Fitting a minibinder to the strands of LptC

A single tryptophan stands out among the largely charged and polar residues at this site on LptC, a periplasmic protein that helps bacteria move lipopolysaccharide toward the outer membrane. Every structure and binding effect described here comes from computation, with no experiment behind it.

The target sequence is: MRYLLLASILLFLACSKRGEKKETESQEVLRGVRITETRLGKKSWELFARRVEEFRDTTRVYDFVLYFYDEKGSKTSELWADSGVVFQDKGDMKALGKVRVYTQEGDTLYTTSLRWMEREKKIISESPVEIHSRGRVLYGKGLISDARLSNVEILGKIRGKSE

The starting minibinder is: MSEMEKKIIKVIAAAIVILIRRLALSIDDDEDDERTITAEHEVPVDESDFEPPVPPGDYVFEITVTVTFRKTGGTVYITVKVEVTFRKKKKQ

Folding the sequences together gives this model.
């Protein structure tokens, strides 16, 4: 019991300063990772990852899926990626590789890079994007969206195709 | 303290700090709030790290860390729960 409190305090102090001393990175490796957040007894998001690596300022995540839930606890979307980075100071995130987002409404998004901007509560991409919605396929370069993909703005060149 | 115990404590401490930072970034300025993050993962263990030797195998610690943030009447309460289970994994 008391060692858990002491360990928390010591780790906090060890992670307090960036760039003060350059060392060989000490890497914590986690496997078979499941992280679940609940708010008022209901899930808000859930992460499943094959492997997670912890660094001083970042967390790297591999072969993962993120599930997102609404206030009623119903799943609203999911994001799959080959890898990701969490920037611990601001909570910003990147998803990299074969990135796929699926919504409850049956829409899908494919790209190679997505960023979550924590302060703005926005999803951003500067990469080519491919969106499948209601039997149509849209292509563009760049995207700005809310977290639920309810309001998606495709940037750059857009090309549509019916299926 | 064994090398094994030091490794496990270090992993648990890192998980606690990350979860606390995650909760802090997620909290609205609402008057009252309660959020919980649970992280479940495995830490592989070398057979050579055991003081009495153990048979060859794939050994892991299964670790669950739960951090609850509760804000009530302007006061913040943080609760941490840690569960550790030592297991030999089966091959399938």
């Amino acid at each position: 019991m008391r060692y858990l409190l002491l360990a928390s305090i010591l780790l906090f102090l060890a992670c307090s300063k960036r760039g003060e001393k350059k060392e060989t990175e000490s890497q914590e490796v986690l496997r078979g990772v499941r992280i679940t957040e609940t708010r008022l007894g209901k899930k808000s998001w859930e992460l499943f990852a094959r492997r997670v690596e912890e660094f001083r300022d970042t967390t790297r995540v591999y072969d993962f899926v993120l599930y997102f839930y609404d206030e009623k606890g119903s799943k609203t979307s999911e994001l799959w990626a080959d890898s990701g980075v969490v920037f611990q100071d601001k909570g910003d995130m990147k998803a990299l590789g074969k990135v796929r987002v699926y919504t409850q409404e049956g829409d899908t998004l494919y790209t190679t890079s997505l960023r979550w901007m924590e302060r703005e509560k926005k999803i951003i991409s500067e990469s080519p994007v491919e969106i499948h919605s209601r039997g149509r396929v849209l292509y563009g370069k760049g995207l700005i969206s809310d977290a639920r993909l309810s309001n998606v703005e495709i940037l750059g060149k857009i090309r549509g195709k019916s299926e | 303290m064994s090398e094994m115990e030091k490794k496990i404590i270090k992993v648990i401490a890192a998980a606690i700090v990350i979860l606390i930072r995650r909760l802090a970034l997620s909290i609205d300025d609402d008057e009252d709030d309660e959020r919980t993050i649970t992280a479940e993962h495995e830490v592989p263990v070398d057979e050579s790290d055991f003081e009495p030797p153990v048979p060859p195998g794939d050994y892991v610690f299964e670790i669950t860390v739960t951090v609850t943030f509760r804000k009530t009447g302007g006061t913040v309460y943080i609760t941490v729960k840690v569960e550790v289970t030592f297991r030999k994994k089966k091959k399938q």

In the starting model, the binder's first strand pairs backbone to backbone with the target's strand running from R31 to L40, near that tryptophan, W45. From the binder's helix, K10 forms a salt bridge with the target's E28, and R21 hydrogen-bonds to the backbone of the target's Q88. Each candidate mutates the reference, meaning the best binder so far, and is compared with it.

Do I12Y and A13G hurt or help binding? Neither, by prediction. These helix positions make no steady target contact before or after, so the new aromatic ring finds no partner. The binder shifts and its K10 loses the salt bridge to the target's E28, at no apparent cost.

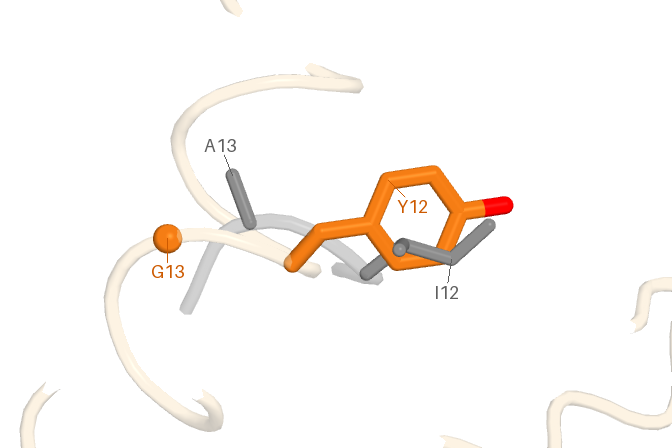
I12Y and A13G, with the old binder laid onto the new pose and no target residue near enough to draw; close-ups show old side chains in gray, new ones in orange and target residues in blue. The close-ups each come from a single predicted structure, whose polar contacts are dashed; the discussion ignores those that don't recur across predictions.

Do I37K and E42D make the binder stick better? No, predicted binding is far worse. In the reference, the binder's I37 rests against the target's E37, and its E42 shares a backbone hydrogen bond with the target's R31. Lysine might seem a natural partner for glutamate, but this candidate has no reliable pose, and either strand mutation could be responsible.

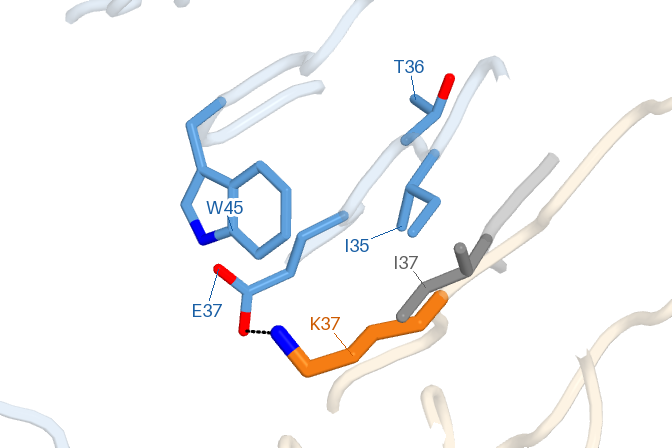
I37K beside the target's I35, T36, E37 and W45.

Are I16V and L23Y good or bad for binding? Neither, in the model. Helix position 16 has no steady contact either way, and tyrosine gives up L23's faint touch on the target's E37. The binder shifts, gaining an R21 hydrogen bond to the target's Q88 and L25 packing against the target's D89, while K10 loses its salt bridge.

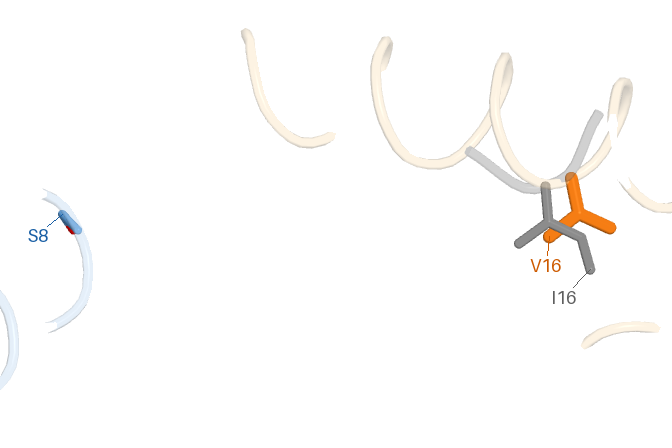
I16V near the target's S8.

Should we expect V17Q and E42Q to boost binding? No, expect little change. Helix residue 17 goes from grazing the target's L11 to leaning on its K17, and the shifted binder trades the K10 salt bridge for packing against the target's L30 and E28. The binder's Q42 keeps the hydrogen bond to the target's R31, which uses the backbone and needs no side-chain charge.

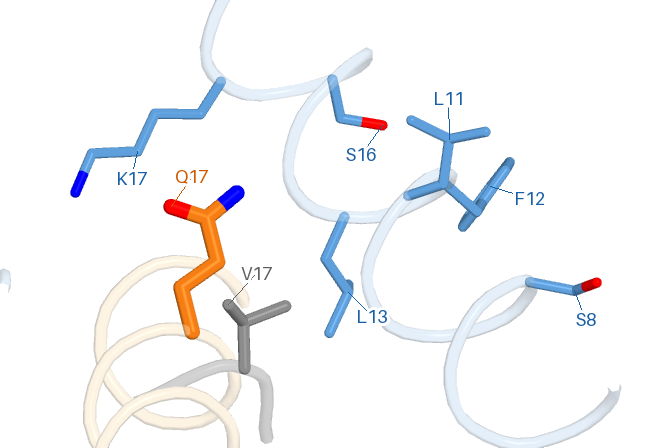
V17Q among the target's S8, L11, F12, L13, S16 and K17.

With R22K and E34K, would the binder hold on more firmly? No, less firmly, the prediction says. The reference's R22 only brushes the target's W45, V86 and M93, while its E34 pairs with the backbone of the target's L40. Reversing a charge near the target's R39 could be unfavorable, but with two mutations and no trustworthy pose, that remains a guess.

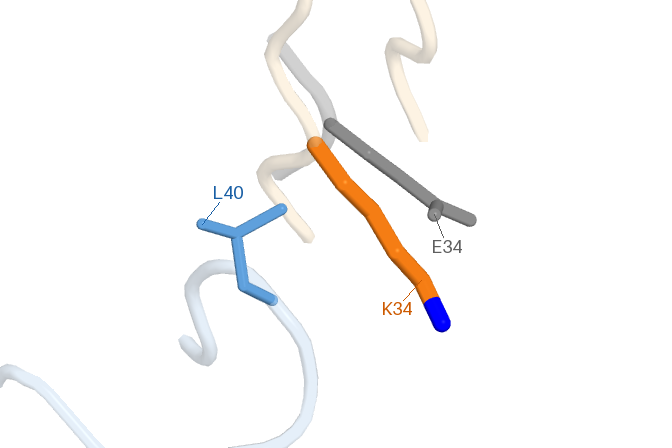
E34K by the target's L40, with the candidate laid onto the earlier design's pose.

Does the L19I and R22H candidate bind more tightly than the reference? No, it is predicted to bind about as tightly. Helix position 19 still has no steady partner. Histidine at 22 lies against the target's W45 and hydrogen-bonds to both W45 and E37. The shifted binder also gains contacts with the target's L30 and Q88 and loses the K10 salt bridge, so new contacts do not guarantee progress.

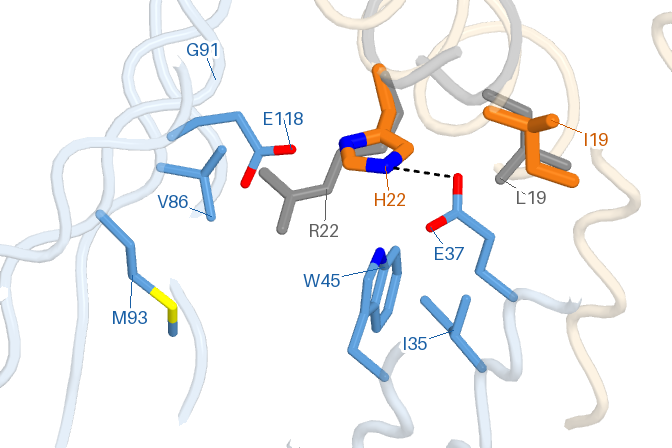
R22H and L19I, with target residues including I35, E37, W45, M93 and E118.

Do A14G and I37T help or hurt? Neither, as computed. The binder's G14 comes just within reach of the target's E54. Threonine, branched like isoleucine and comfortable in a strand, only skims the target's I35, T36 and E37. The K10 salt bridge disappears again without a net penalty, which suggests it is dispensable.

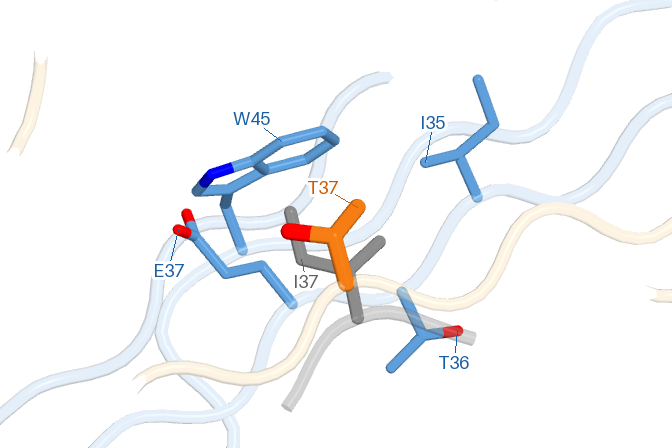
I37T beside the target's I35, T36, E37 and W45.

Would I20M and E40D improve the binder's grip? No, predicted binding gets worse. The binder's I20 has no steady contact, but its E40 both pairs with the backbone of the target's R34 and packs against that residue. Aspartate is shorter and less suited to strands, a possible explanation, though the candidate has no dependable pose and neither mutation is tested alone.

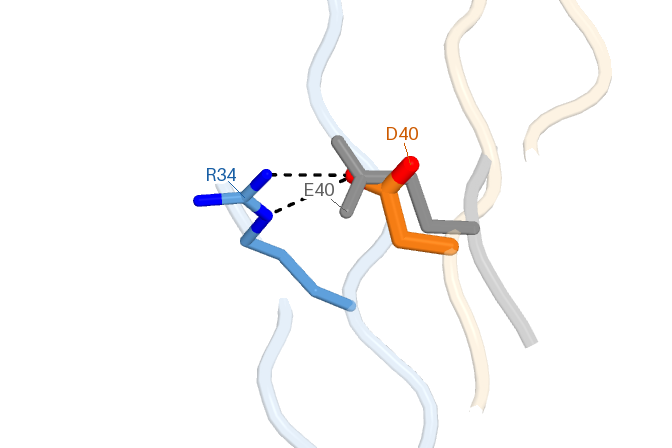
E40D next to the target's R34.

Is H41F good or bad for binding? Good, with a large predicted gain, and this candidate becomes the reference. The binder's pose shifts, but strand residue 41 lies against the target's L30 and V33 both before and after. Those side chains are hydrophobic, so phenylalanine probably suits them better than histidine, whose polar nitrogens are costly to bury without hydrogen-bond partners.

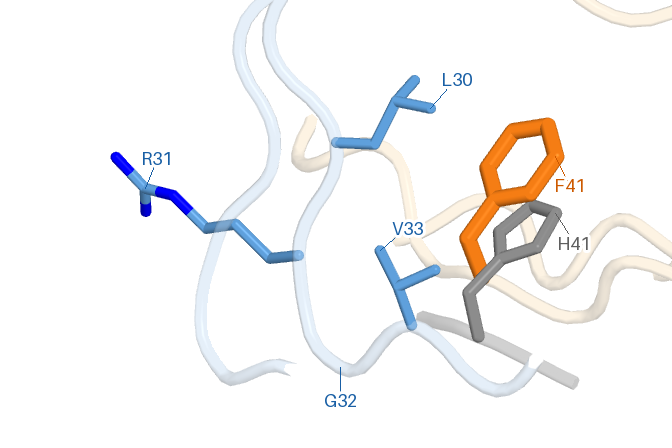
H41F with the target's L30, R31, G32 and V33.

Is a boost likely from I16N? No, expect about the same binding. In the new reference, the binder's I16 packs against the target's I9. Asparagine gives up that contact and the pose moves, so this hydrophobic pairing seems to contribute little.

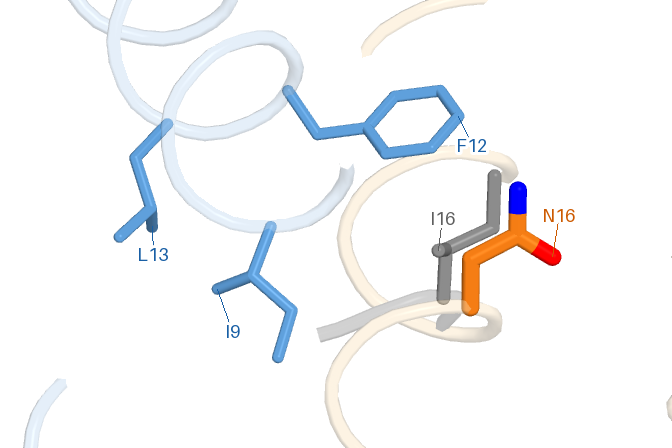
I16N near the target's I9, F12 and L13.

Would V82P and F86L give a firmer hold? Yes, a firmer one is predicted, and both mutations pass into the reference. On the binder's third strand, V82 and F86 only graze the target's L5 and M1, respectively, and their replacements make no steady contact. The pose shifts, but the contacts do not explain the gain, especially as proline usually disrupts strands.

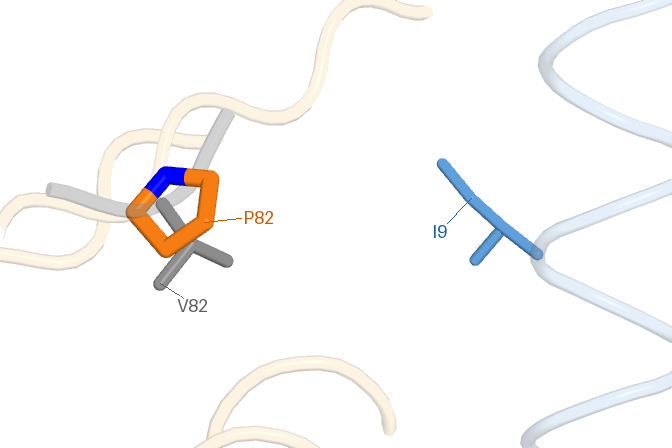
V82P near the target's I9.

Does the I37E candidate bind more tightly than the reference? No, far less tightly, according to the model. The new glutamate still packs against the target's E37 and adds contact with its W45, but two negative charges now sit close together, and repulsion is the likely problem. The shifted binder gains packing against the target's E28 and Q88, while its R22 loses a salt bridge to the target's E118.

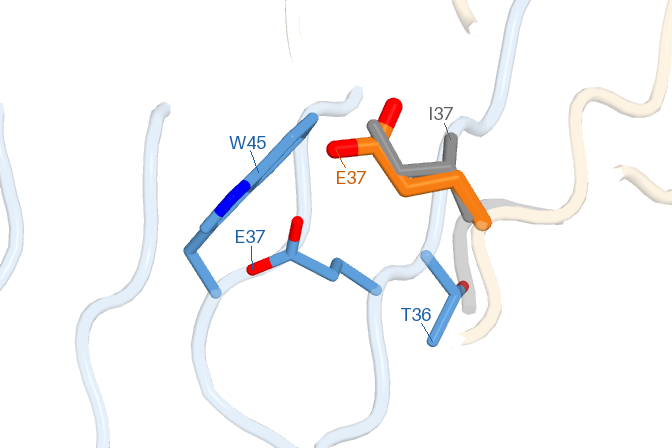
I37E with the target's T36, E37 and W45, the old binder laid onto the new pose.

Do R22E and L25R hurt or help? They hurt predicted binding. Glutamate at helix position 22 stays against the target's W45 but cannot keep arginine's salt bridge to E118. The binder's L25 lies against the target's K90; arginine keeps that contact, reaches G91 and E118, and hydrogen-bonds to the Q88 backbone. The pose shifts and adds contacts with the target's E28, L30 and E54, yet an acid in this acidic neighborhood may outweigh all of that.

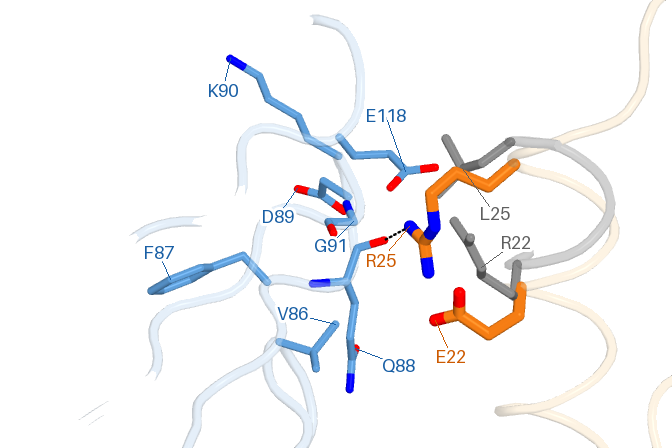
L25R and R22E, with target residues including Q88, D89, K90, G91 and E118.

Do I18T and I37N make the binder stick better? No, modelled binding declines. The binder's I18 packs against the target's E54 and Q88, whereas the smaller threonine scarcely reaches E54. The binder's N37 still meets the target's E37, and its V76 gains contact with the target's Y3. Lost helix packing or asparagine's weaker taste for strands could each explain the decline.

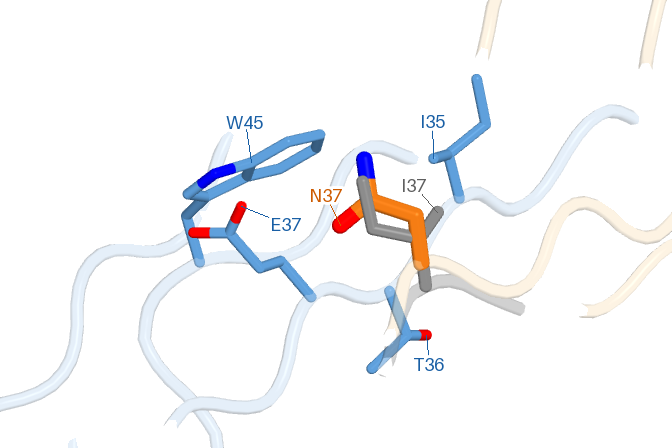
I37N beside the target's I35, T36, E37 and W45.

Is T38V good or bad? Neither, for predicted binding. Valine has much the same shape as threonine and preserves the backbone hydrogen bond to the target's T36, so the binder's hydroxyl here appears unnecessary.

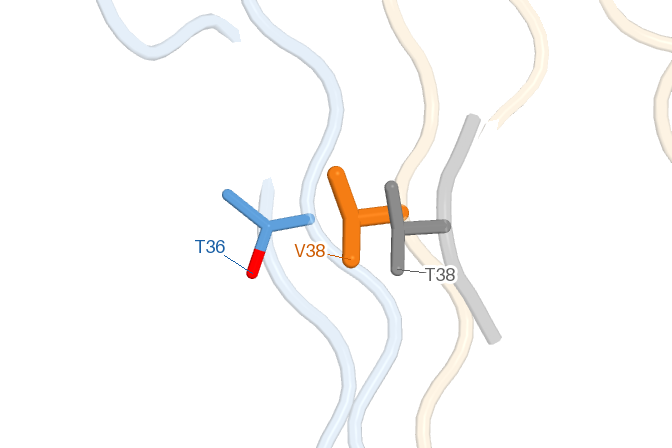
T38V opposite the target's T36.

Should we expect a boost from L25R and V84A? Yes, a boost is predicted, and both join the reference. The binder's R25 retains leucine's packing against the target's K90 and adds hydrogen bonds to the backbone of Q88 and D89, something leucine's side chain cannot do. Position 84, on the third strand, makes no steady contact either way. Arginine is the likelier contributor, though it is never tested alone, and this result casts suspicion on R22E in the earlier pairing.

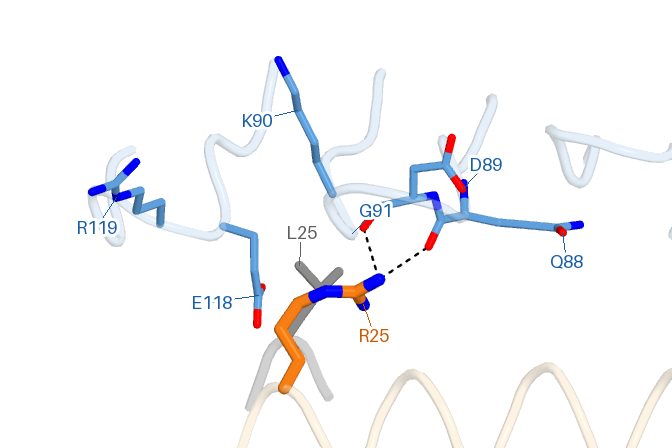
L25R with the target's Q88, D89, K90, G91, E118 and R119.

Would V11Q let the binder hold on more firmly? No, the computed hold is weaker. Valine on the helix packs against the target's E28, while glutamine instead meets L30 and hydrogen-bonds to the V29 backbone. The binder's R21 switches its salt bridge from the target's D89 to E54, and its P44 loses contact with the target's R31. Despite some new packing, this rearrangement may cost more than it returns.

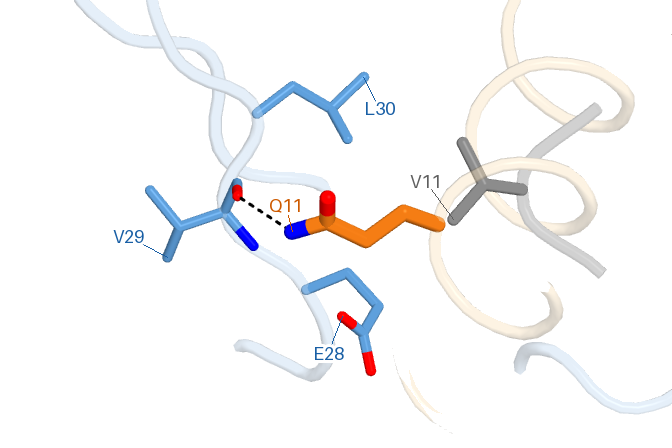
V11Q with the target's E28, V29 and L30.

The best design overall carries H41F, V82P, F86L, L25R and V84A. It has a confidently modelled interface and is predicted to bind far better than the start.

Its sequence is: MSEMEKKIIKVIAAAIVILIRRLARSIDDDEDDERTITAEFEVPVDESDFEPPVPPGDYVFEITVTVTFRKTGGTVYITVKPEATLRKKKKQ

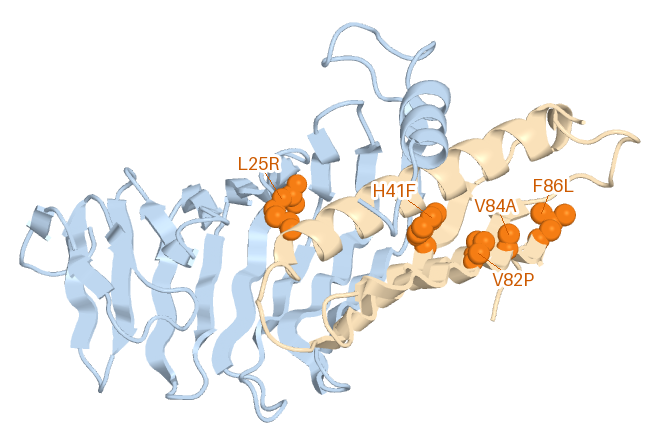
The whole final complex, with the target in pale blue, the binder in pale orange and side chains that differ from the start as orange spheres.

The predictions favor a binder that pairs with the target's strand through backbone hydrogen bonds at binder positions 34, 36, 38, 40 and 42, with some side-chain freedom at 38 and 42. The clearest preference is for a hydrophobic ring at binder position 41, against the target's L30 and V33. Binder position 37 does best with an uncharged, branched side chain, isoleucine or threonine, facing the target's E37.

On the helix, the models favor compact hydrophobic packing from V11 against the target's E28, and they retain I18 against its Q88. Arginines suit the target's acidic residues and exposed loop backbone: the binder's R21 pairs with D89, its R22 with E37 and E118, and its R25 with the backbone of Q88 and D89.

Above all, the predictions argue against an acid at binder position 37, and also against glutamine at 11. Glutamate at 22 is suspect, as are the strand mutations E34K, I37K, I37N, E40D and E42D, although each is seen only alongside another mutation.